# Designing a minibinder for a MobC family protein

The target is a MobC family plasmid mobilization relaxosome protein from an unclassified Symploca.

Target sequence: MTRKTKRSNHIHIRLSDSEYNQIQTKAEQLGISMSEFVRRAAFRRELPQPLPQINLDAYSELGQIKLELNRMGINLNQIAKACNSSVQLGEPVVVNRGLLESNQNLISQTQQQITVLASAITNLKFEPAIVQSAASFGAIT

Starting binder sequence: MSEEERRRRRALELIEKLEDQAEKIREHFDEIVEEYGKEVSEEDLSEIQKGLKIFGRKLKKLKKSFS

Predicted starting complex, target first:
């Protein structure tokens, strides 16, 4: 891959084994090289945030799951309306209200559990080590 | 056990509860379609199947995020 920007300079950083392993792990979690991880950390707002990004991605997935549950609830109501219309037109349809209500209750319970999980994910603390270091360089005012 | 590890395990526990609920919802919809399939349009049947598939896929993805 041809680079758009010439990168002719090097930085050498001495790290403990623990520091090296942490940077390696964080880079792997983000799918980038260790060099790219360090470079993005130095330019703060381009750094993927492993803990906050994971929480934001999970929060987004929960929102999408909640939308799908709402659509399922709408479909269930449409089925109930179709059954009621068939009965009013004299068709021999026996409506199992227990089944329909049980599924509506499960959907509602699941939406409540999504809210609990969203709250739990929101309360996961952002791991500050790299981000605080990047953020603190601006504290000279 | 660290505070972050404790919270991760709780999130996994809640996700597993969601997987159980998704299975029950799927089973109930399967029974509803079997019993009331003639009362449900082909479009609605397709949307139900798509929704169940998306639900399961997103739960699996969510579980991986905390494993």
């Amino acid at each position: 891959m041809t680079r758009k920007t010439k990168r002719s300079n090097h930085i050498h950083i001495r790290l403990s084994d623990s520091e090296y392993n942490q940077i390696q792990t964080k880079a792997e979690q983000l799918g980038i090289s260790m060099s790219e991880f360090v470079r993005r950390a130095a330019f703060r707002r381009e750094l993927p945030q492993p803990l906050p990004q994971i929480n934001l991605d999970a929060y987004s997935e929960l929102g999408q799951i909640k939308l799908e549950l709402n659509r399922m609830g709408i479909n269930l109501n449409q089925i109930a309306k179709a059954c009621n219309s068939s009965v009013q037109l004299g068709e021999p349809v026996v409506v199992n209200r227990g089944l329909l209500e049980s599924n509506q209750n499960l959907i509602s319970q699941t939406q409540q559990q999504i809210t609990v999980l969203a709250s739990a994910i929101t309360n996961l603390k952002f791991e500050p080590a790299i981000v605080q270091s990047a953020a603190s360089f601006g504290a000279i005012t | 056990m660290s505070e972050e590890e404790r919270r991760r395990r709780r999130a996994l526990e809640l996700i597993e509860k969601l997987e159980d609920q998704a299975e029950k919802i799927r089973e109930h919809f399967d029974e509803i379609v079997e019993e009331y399939g003639k009362e449900v349009s082909e479009e609605d049947l397709s949307e139900i199947q798509k929704g169940l598939k998306i639900f399961g896929r997103k739960l699996k993805k969510l579980k991986k995020s905390f494993s």

Every structure and binding outcome here comes from a computed prediction of the interface, not from measurement.

## The two binder helices

What does E4V+L45V do to the starting design?

The pair is predicted to destabilize the complex severely and is dropped. Neither binder E4 in helix 1 nor L45 in helix 2 has a consistent target contact, yet the variant cannot be placed reliably on the target. The contacts do not explain this, although valine's modest tendency to form helices may play a part.

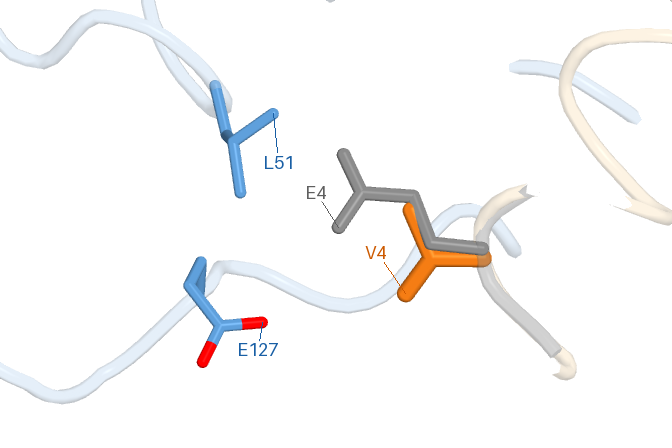
E4V, overlaid on the starting pose, with the old side chain gray, the new one orange and target L51 and E127 blue. The close-ups each come from a single predicted structure, whose polar contacts are dashed; the text counts only contacts that most of the models share.

How does I25S+F55L fare?

It is predicted to bind far worse, with no dependable binding mode. In the starting design, still the parent, I25 in helix 1 rests against target L106, I107 and T110, while F55 in helix 2 covers target I65, L69 and M72. Lost hydrophobic packing is a likely cause, but the trial cannot assign it to either substitution.

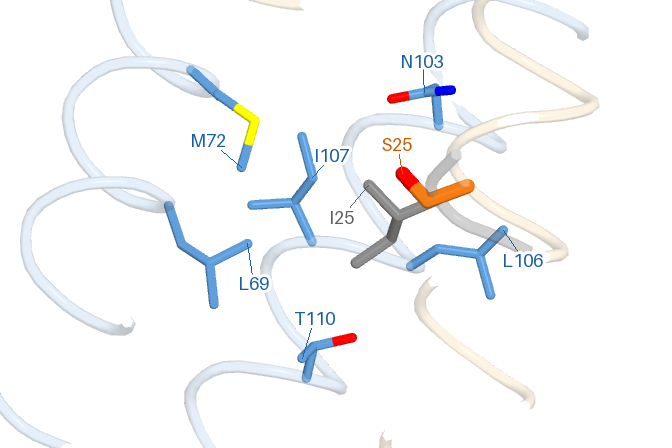
I25S with target L69, M72, N103, L106, I107 and T110.

What happens with H28E in helix 1?

The modelled interface deteriorates. Binder H28 lies against target L99 and N103. The glutamate still meets L99, reaches target L106, and hydrogen-bonds to target S102 and the N103 backbone. Next door, however, binder F29 loses target M72, L76 and N103, suggesting that the new polar bonds do not repay the disturbed packing.

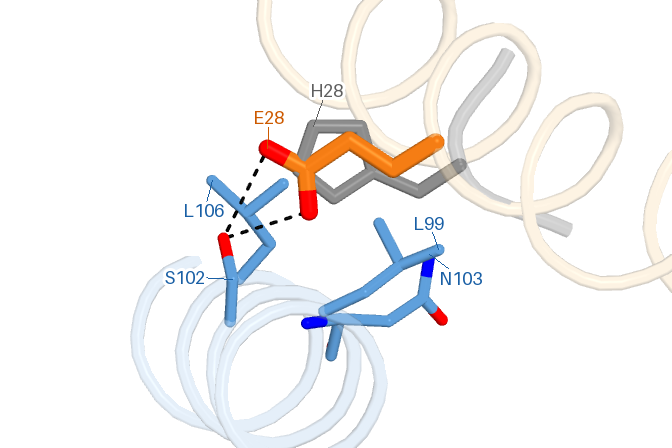
H28E with target L99, S102, N103 and L106.

What comes of F29Y+F55V, one substitution in each helix?

The modelled interface improves greatly, and this variant becomes the parent. Binder Y29 keeps the phenylalanine's contacts with target M72, L76 and N103, gives up I107, and adds a hydrogen bond to the M72 backbone. Binder V55 meets target I65 and E68, where F55 met I65, L69 and M72. The hydroxyl may anchor the ring, and the smaller valine may let the helices settle, but their contributions cannot be separated.

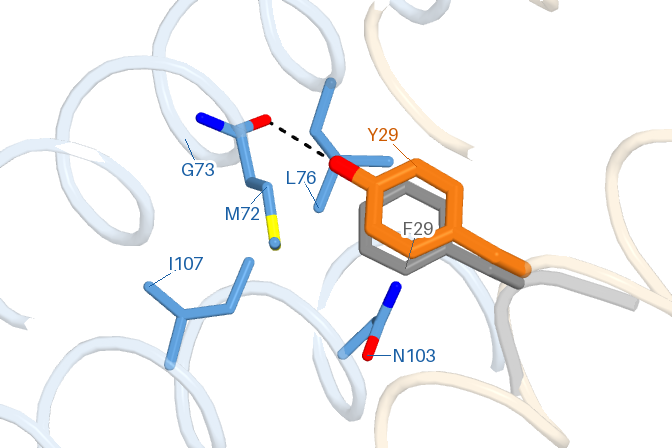
F29Y with target M72, G73, L76, N103 and I107.

## The rim and ends of the interface

Does S65T, near the end of helix 2, make a difference?

It is predicted to be harmless but no help, so the parent keeps serine. Both side chains touch target I54, and threonine's extra methyl group finds no new partner.

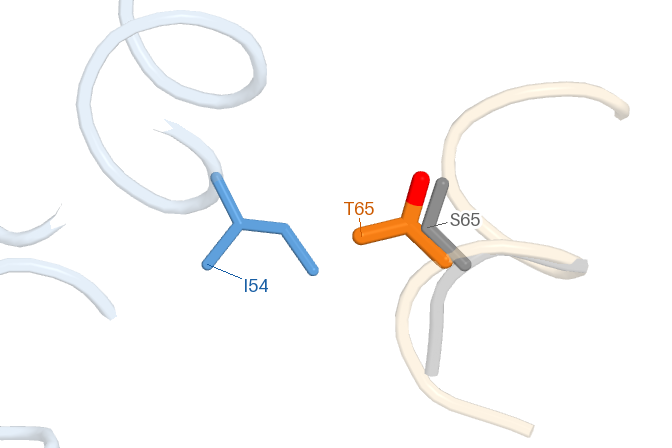
S65T with target I54.

What is the effect of E47Y in helix 2?

The variant is predicted to bind worse. Binder E47 only grazes target N75, whereas the tyrosine lies against target R71 and hydrogen-bonds to it. These gains do not account for the result. One possibility is that a negative charge near that arginine is worth more than an aromatic ring.

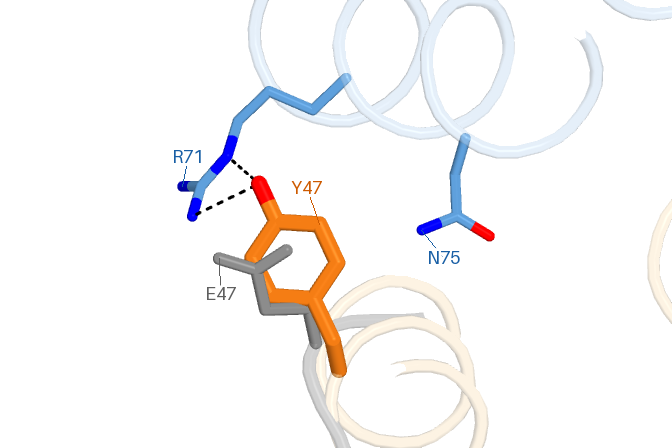
E47Y with target R71 and N75.

Does R10K in helix 1 matter?

The modelled interface is about as good as before, and the parent stays. Binder R10 just brushes target V116 and A120, and the lysine makes no lasting contact. Exchanging positive side chains at such a peripheral position appears to cost little.

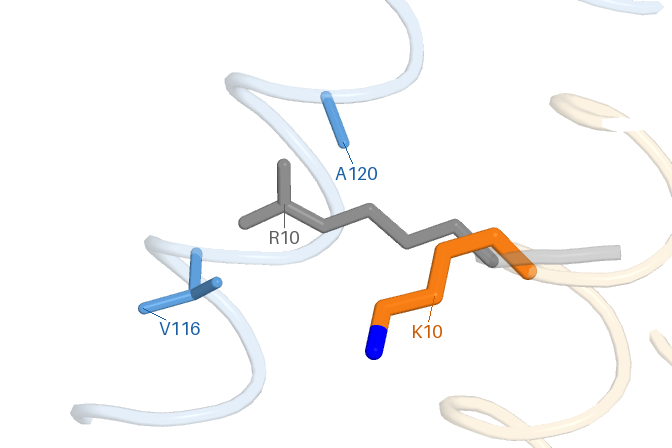
R10K with target V116 and A120.

How does the design respond to Y36I+G51I?

Together they are predicted to be harmful. Late in helix 1, binder Y36 sits against target C83, V93, V95 and N96 and hydrogen-bonds to the backbone of target loop residues V94 and N96. Isoleucine has neither the reach nor the hydroxyl, and only skims this region.

In helix 2, binder I51 meets target E68, R71 and M72, where glycine made little contact. Meanwhile, binder Y29 loses target M72 and L76, including its hydrogen bond. Either the released loop or crowding around M72 could be responsible.

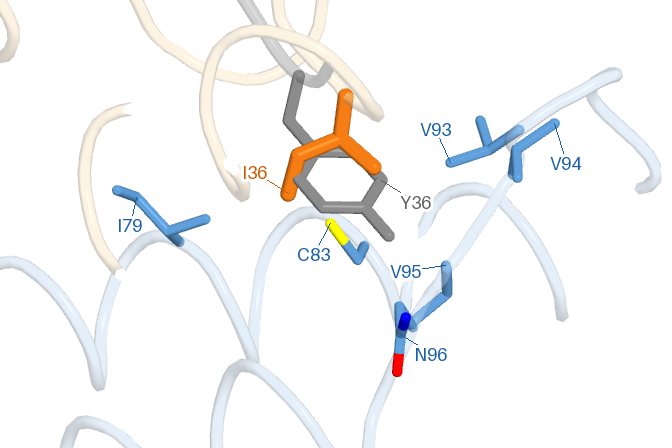
Y36I with target I79, C83 and V93 to N96.

What follows from L62M+F66R at the end of helix 2?

The modelled interface deteriorates sharply, leaving no trustworthy arrangement of the complex. In the parent, L62 contacts target A58, E61 and L62, and binder F66 contacts target I54, A58 and I121. A charged arginine seems poorly suited to that largely nonpolar patch, though the flexible methionine may also contribute.

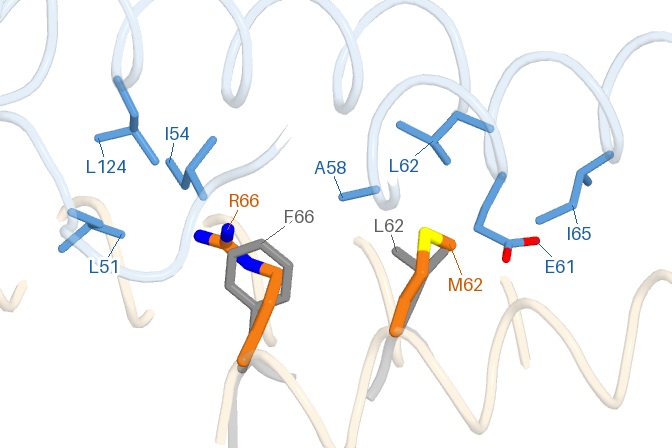
L62M+F66R with target residues including I54, A58, E61, L62 and I65.

And what about E31S+F66L?

Predicted binding is essentially unchanged, and neither substitution is kept. In helix 1, binder S31 touches target L99 as the glutamate did. Binder L66 leaves the phenylalanine's site at target I54, A58 and I121 and finds target F126. An aromatic ring thus seems dispensable at position 66, at least in this pairing, where the replacement is still hydrophobic.

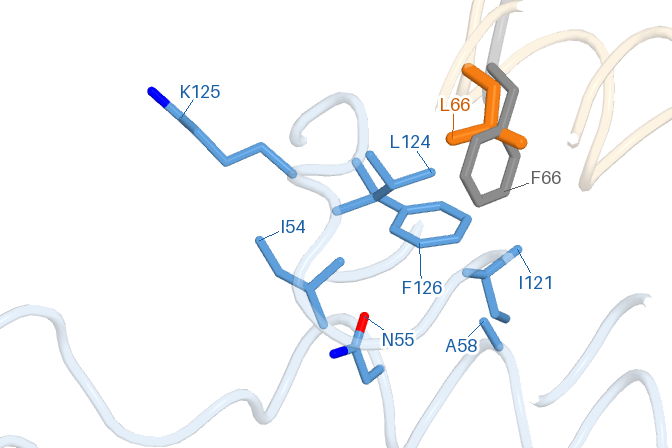
F66L with target residues including I54, A58, I121 and F126.

## The hydrophobic core

What does I48W do in helix 2?

It is predicted to destabilize the complex. Binder I48 contacts target N75, and tryptophan extends that reach to target M72, L76 and I107. But binder Y29 loses both its packing and its hydrogen bond with M72. The large indole probably competes for space the tyrosine already uses well.

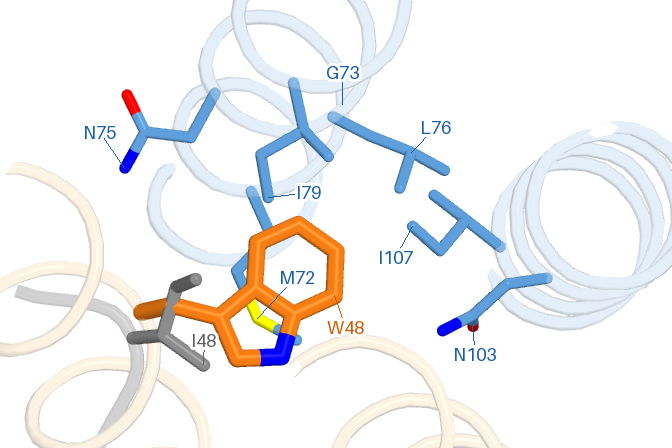
I48W with target residues including M72, N75, L76 and I107.

How does K17L+L62Y turn out?

Predicted binding is far worse, and the binder has no well-defined position on the target. In the parent, K17 in helix 1 lies along target Q113, and binder L62 fits against target A58, E61 and L62. Tyrosine may be too bulky there. Both trials that replace binder L62 go badly, but each carries another substitution, so the case for leucine is only suggestive.

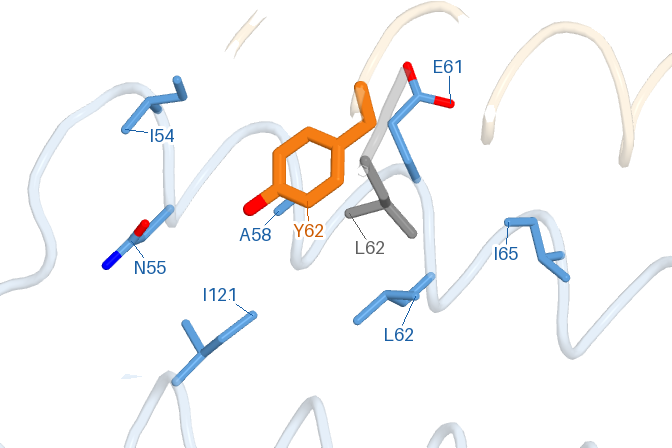
L62Y with target residues including A58, E61, L62 and I65.

What happens when V55D is made in helix 2?

This substitution is predicted to be harmful. Binder V55 touches target I65 and E68, while aspartate holds no consistent contact, and binder Y29 also loses its bond to the target M72 backbone. A carboxylate is plausibly unwelcome beside a hydrophobic isoleucine and a negatively charged glutamate.

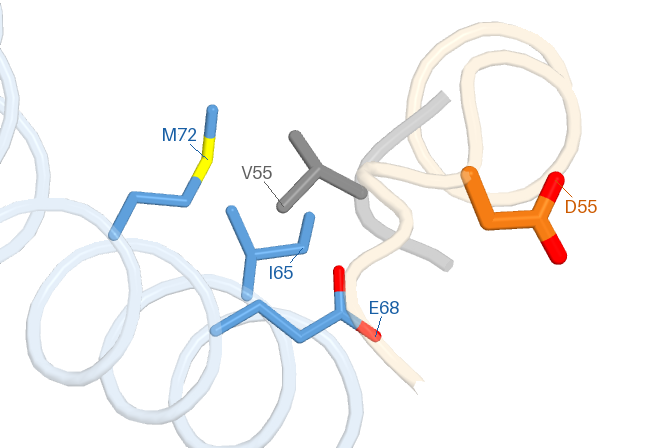
V55D with target I65, E68 and M72.

How does I25Q in helix 1 compare with the parent?

The modelled interface deteriorates greatly. Glutamine retains the isoleucine's contacts with target L106 and I107 and adds hydrogen bonds to target T110 and the L106 backbone. Elsewhere, binder Y29 and Y36 lose their bonds to the backbones of target M72 and V94, respectively. A polar amide in this nonpolar seam may unsettle more than it secures.

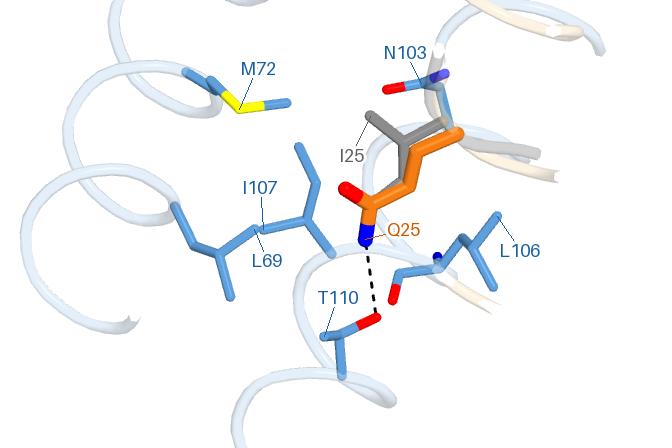
I25Q with target L69, M72, N103, L106, I107 and T110.

What is the result of L18K+I48V?

The pair is predicted to be very harmful. In helix 1, binder L18 rests on target Q113 and I114, but lysine scarcely reaches I114. Binder V48 loses the isoleucine's contact with target N75 and only brushes target M72. The whole binder shifts, with its L14 leaving target V116 and its Y29 losing the bond to target M72. A charge in the core, a shorter side chain, or both could be the cause.

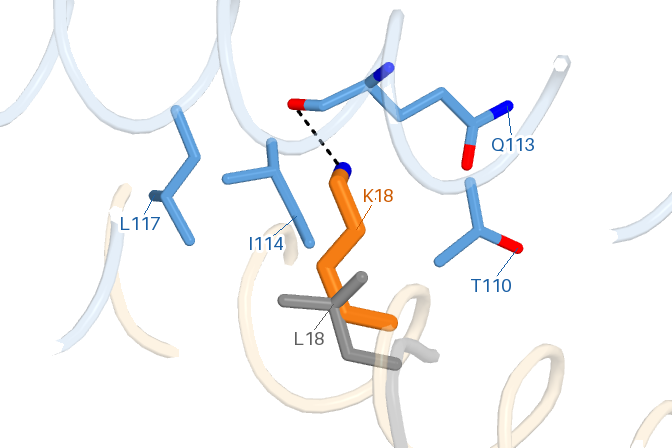
L18K with target T110, Q113, I114 and L117.

## Along helix 1

What does E39L do at the end of helix 1?

It is predicted to stabilize the complex, and it joins F29Y+F55V in the new parent. Binder E39 contacts target A82 and C83 and hydrogen-bonds to target S86. Leucine gives up that bond but keeps the packing, and it probably suits those small, nonpolar neighbours better than a charged side chain does. Binder Y29 also gains a hydrogen bond to the target L76 backbone, while losing contact with target N103.

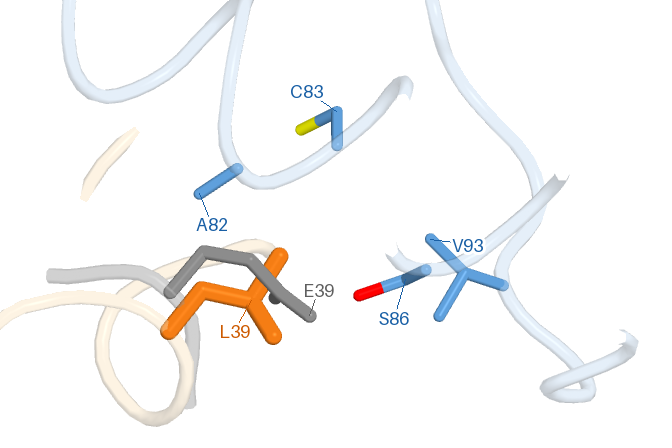
E39L with target A82, C83, S86 and V93.

Does E3V, at the other end of the helix, change anything?

The predicted effect is neutral, and the substitution is not carried forward. Neither glutamate nor valine engages the target consistently here, which fits a position outside the interface.

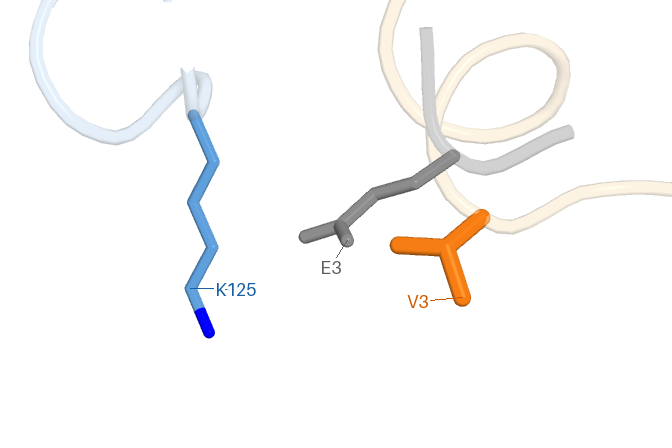
E3V with target K125.

How does R7K+I25T perform?

The variant is predicted to bind far worse. Binder K7 preserves the arginine's hydrogen bond to the target N123 backbone and its contact with target L124. Binder T25 keeps target L106 but loses I107, and binder Y29 loses its bond to target L76. The smaller, more polar threonine is the likelier cause, given the other trials at position 25, but it is not tested alone.

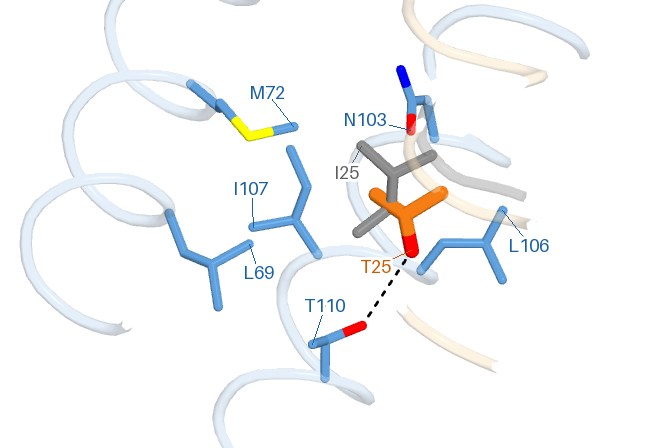
I25T with target L69, M72, N103, L106, I107 and T110.

What does H28E do now that the parent carries F29Y+E39L+F55V?

Again the modelled interface deteriorates, and histidine stays. Binder H28 contacts target L99, N103 and L106. Glutamate keeps these and hydrogen-bonds to target S102 and the N103 backbone, but binder Y29 loses its packing against target M72 and its bonds to the M72 and L76 backbones. In both parents, the cost seems to fall on the neighbouring aromatic residue.

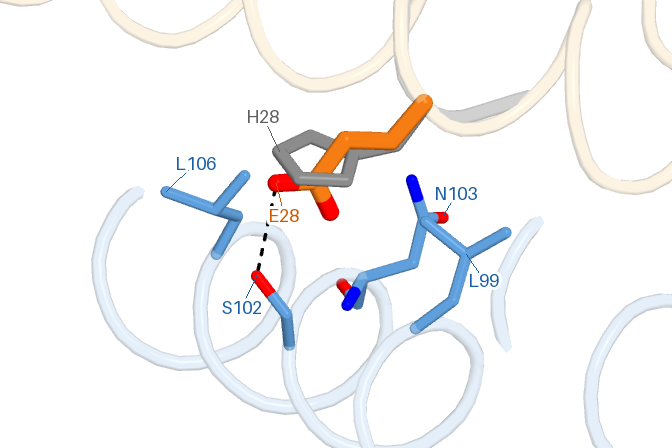
H28E with target L99, S102, N103 and L106.

## The whole interface

The best design carries F29Y+E39L+F55V and is predicted to bind far better than the starting design, with a confidently modelled interface.

Final binder sequence: MSEEERRRRRALELIEKLEDQAEKIREHYDEIVEEYGKLVSEEDLSEIQKGLKIVGRKLKKLKKSFS

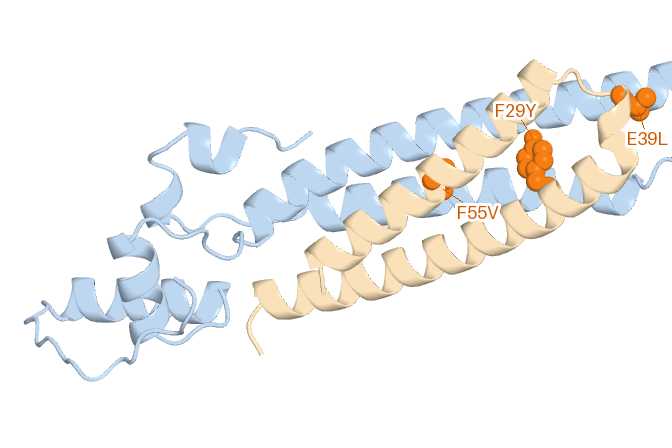
The final complex, with the target pale blue, the binder pale orange and the side chains changed by F29Y+E39L+F55V as orange spheres.

What does this target want from a binder?

The predictions favor a long hydrophobic face spread over both binder helices. On helix 1, binder L14, I15 and L18 cover the target stretch from Q113 to L117, I25 meets target L106 and I107, and I32 meets target I79, L99 and L100. Leucine is preferred to glutamate at binder position 39, beside target A82 and C83. On helix 2, binder L52, V55, L59 and L62 follow the target helix from M72 to A58, with a hydrophobic residue at position 66 closing the end.

The favored polar contacts are specific. Binder Y29 and Y36 combine ring packing with hydrogen bonds to the target backbone, the first at M72 and L76 and the second at V94 and N96. Binder K58 and K61 form salt bridges with target E61, though no trial tests them.

The predictions argue against polar side chains at binder position 25, negative charge at 28 or 55, and bulky aromatics at 47 or 48. Paired substitutions also suggest, less certainly, keeping binder L18, Y36 and L62 and avoiding charge at 66. Above all, they favor leaving binder Y29 seated against target M72 and L76, since variants that add contacts while displacing it are repeatedly predicted to bind worse.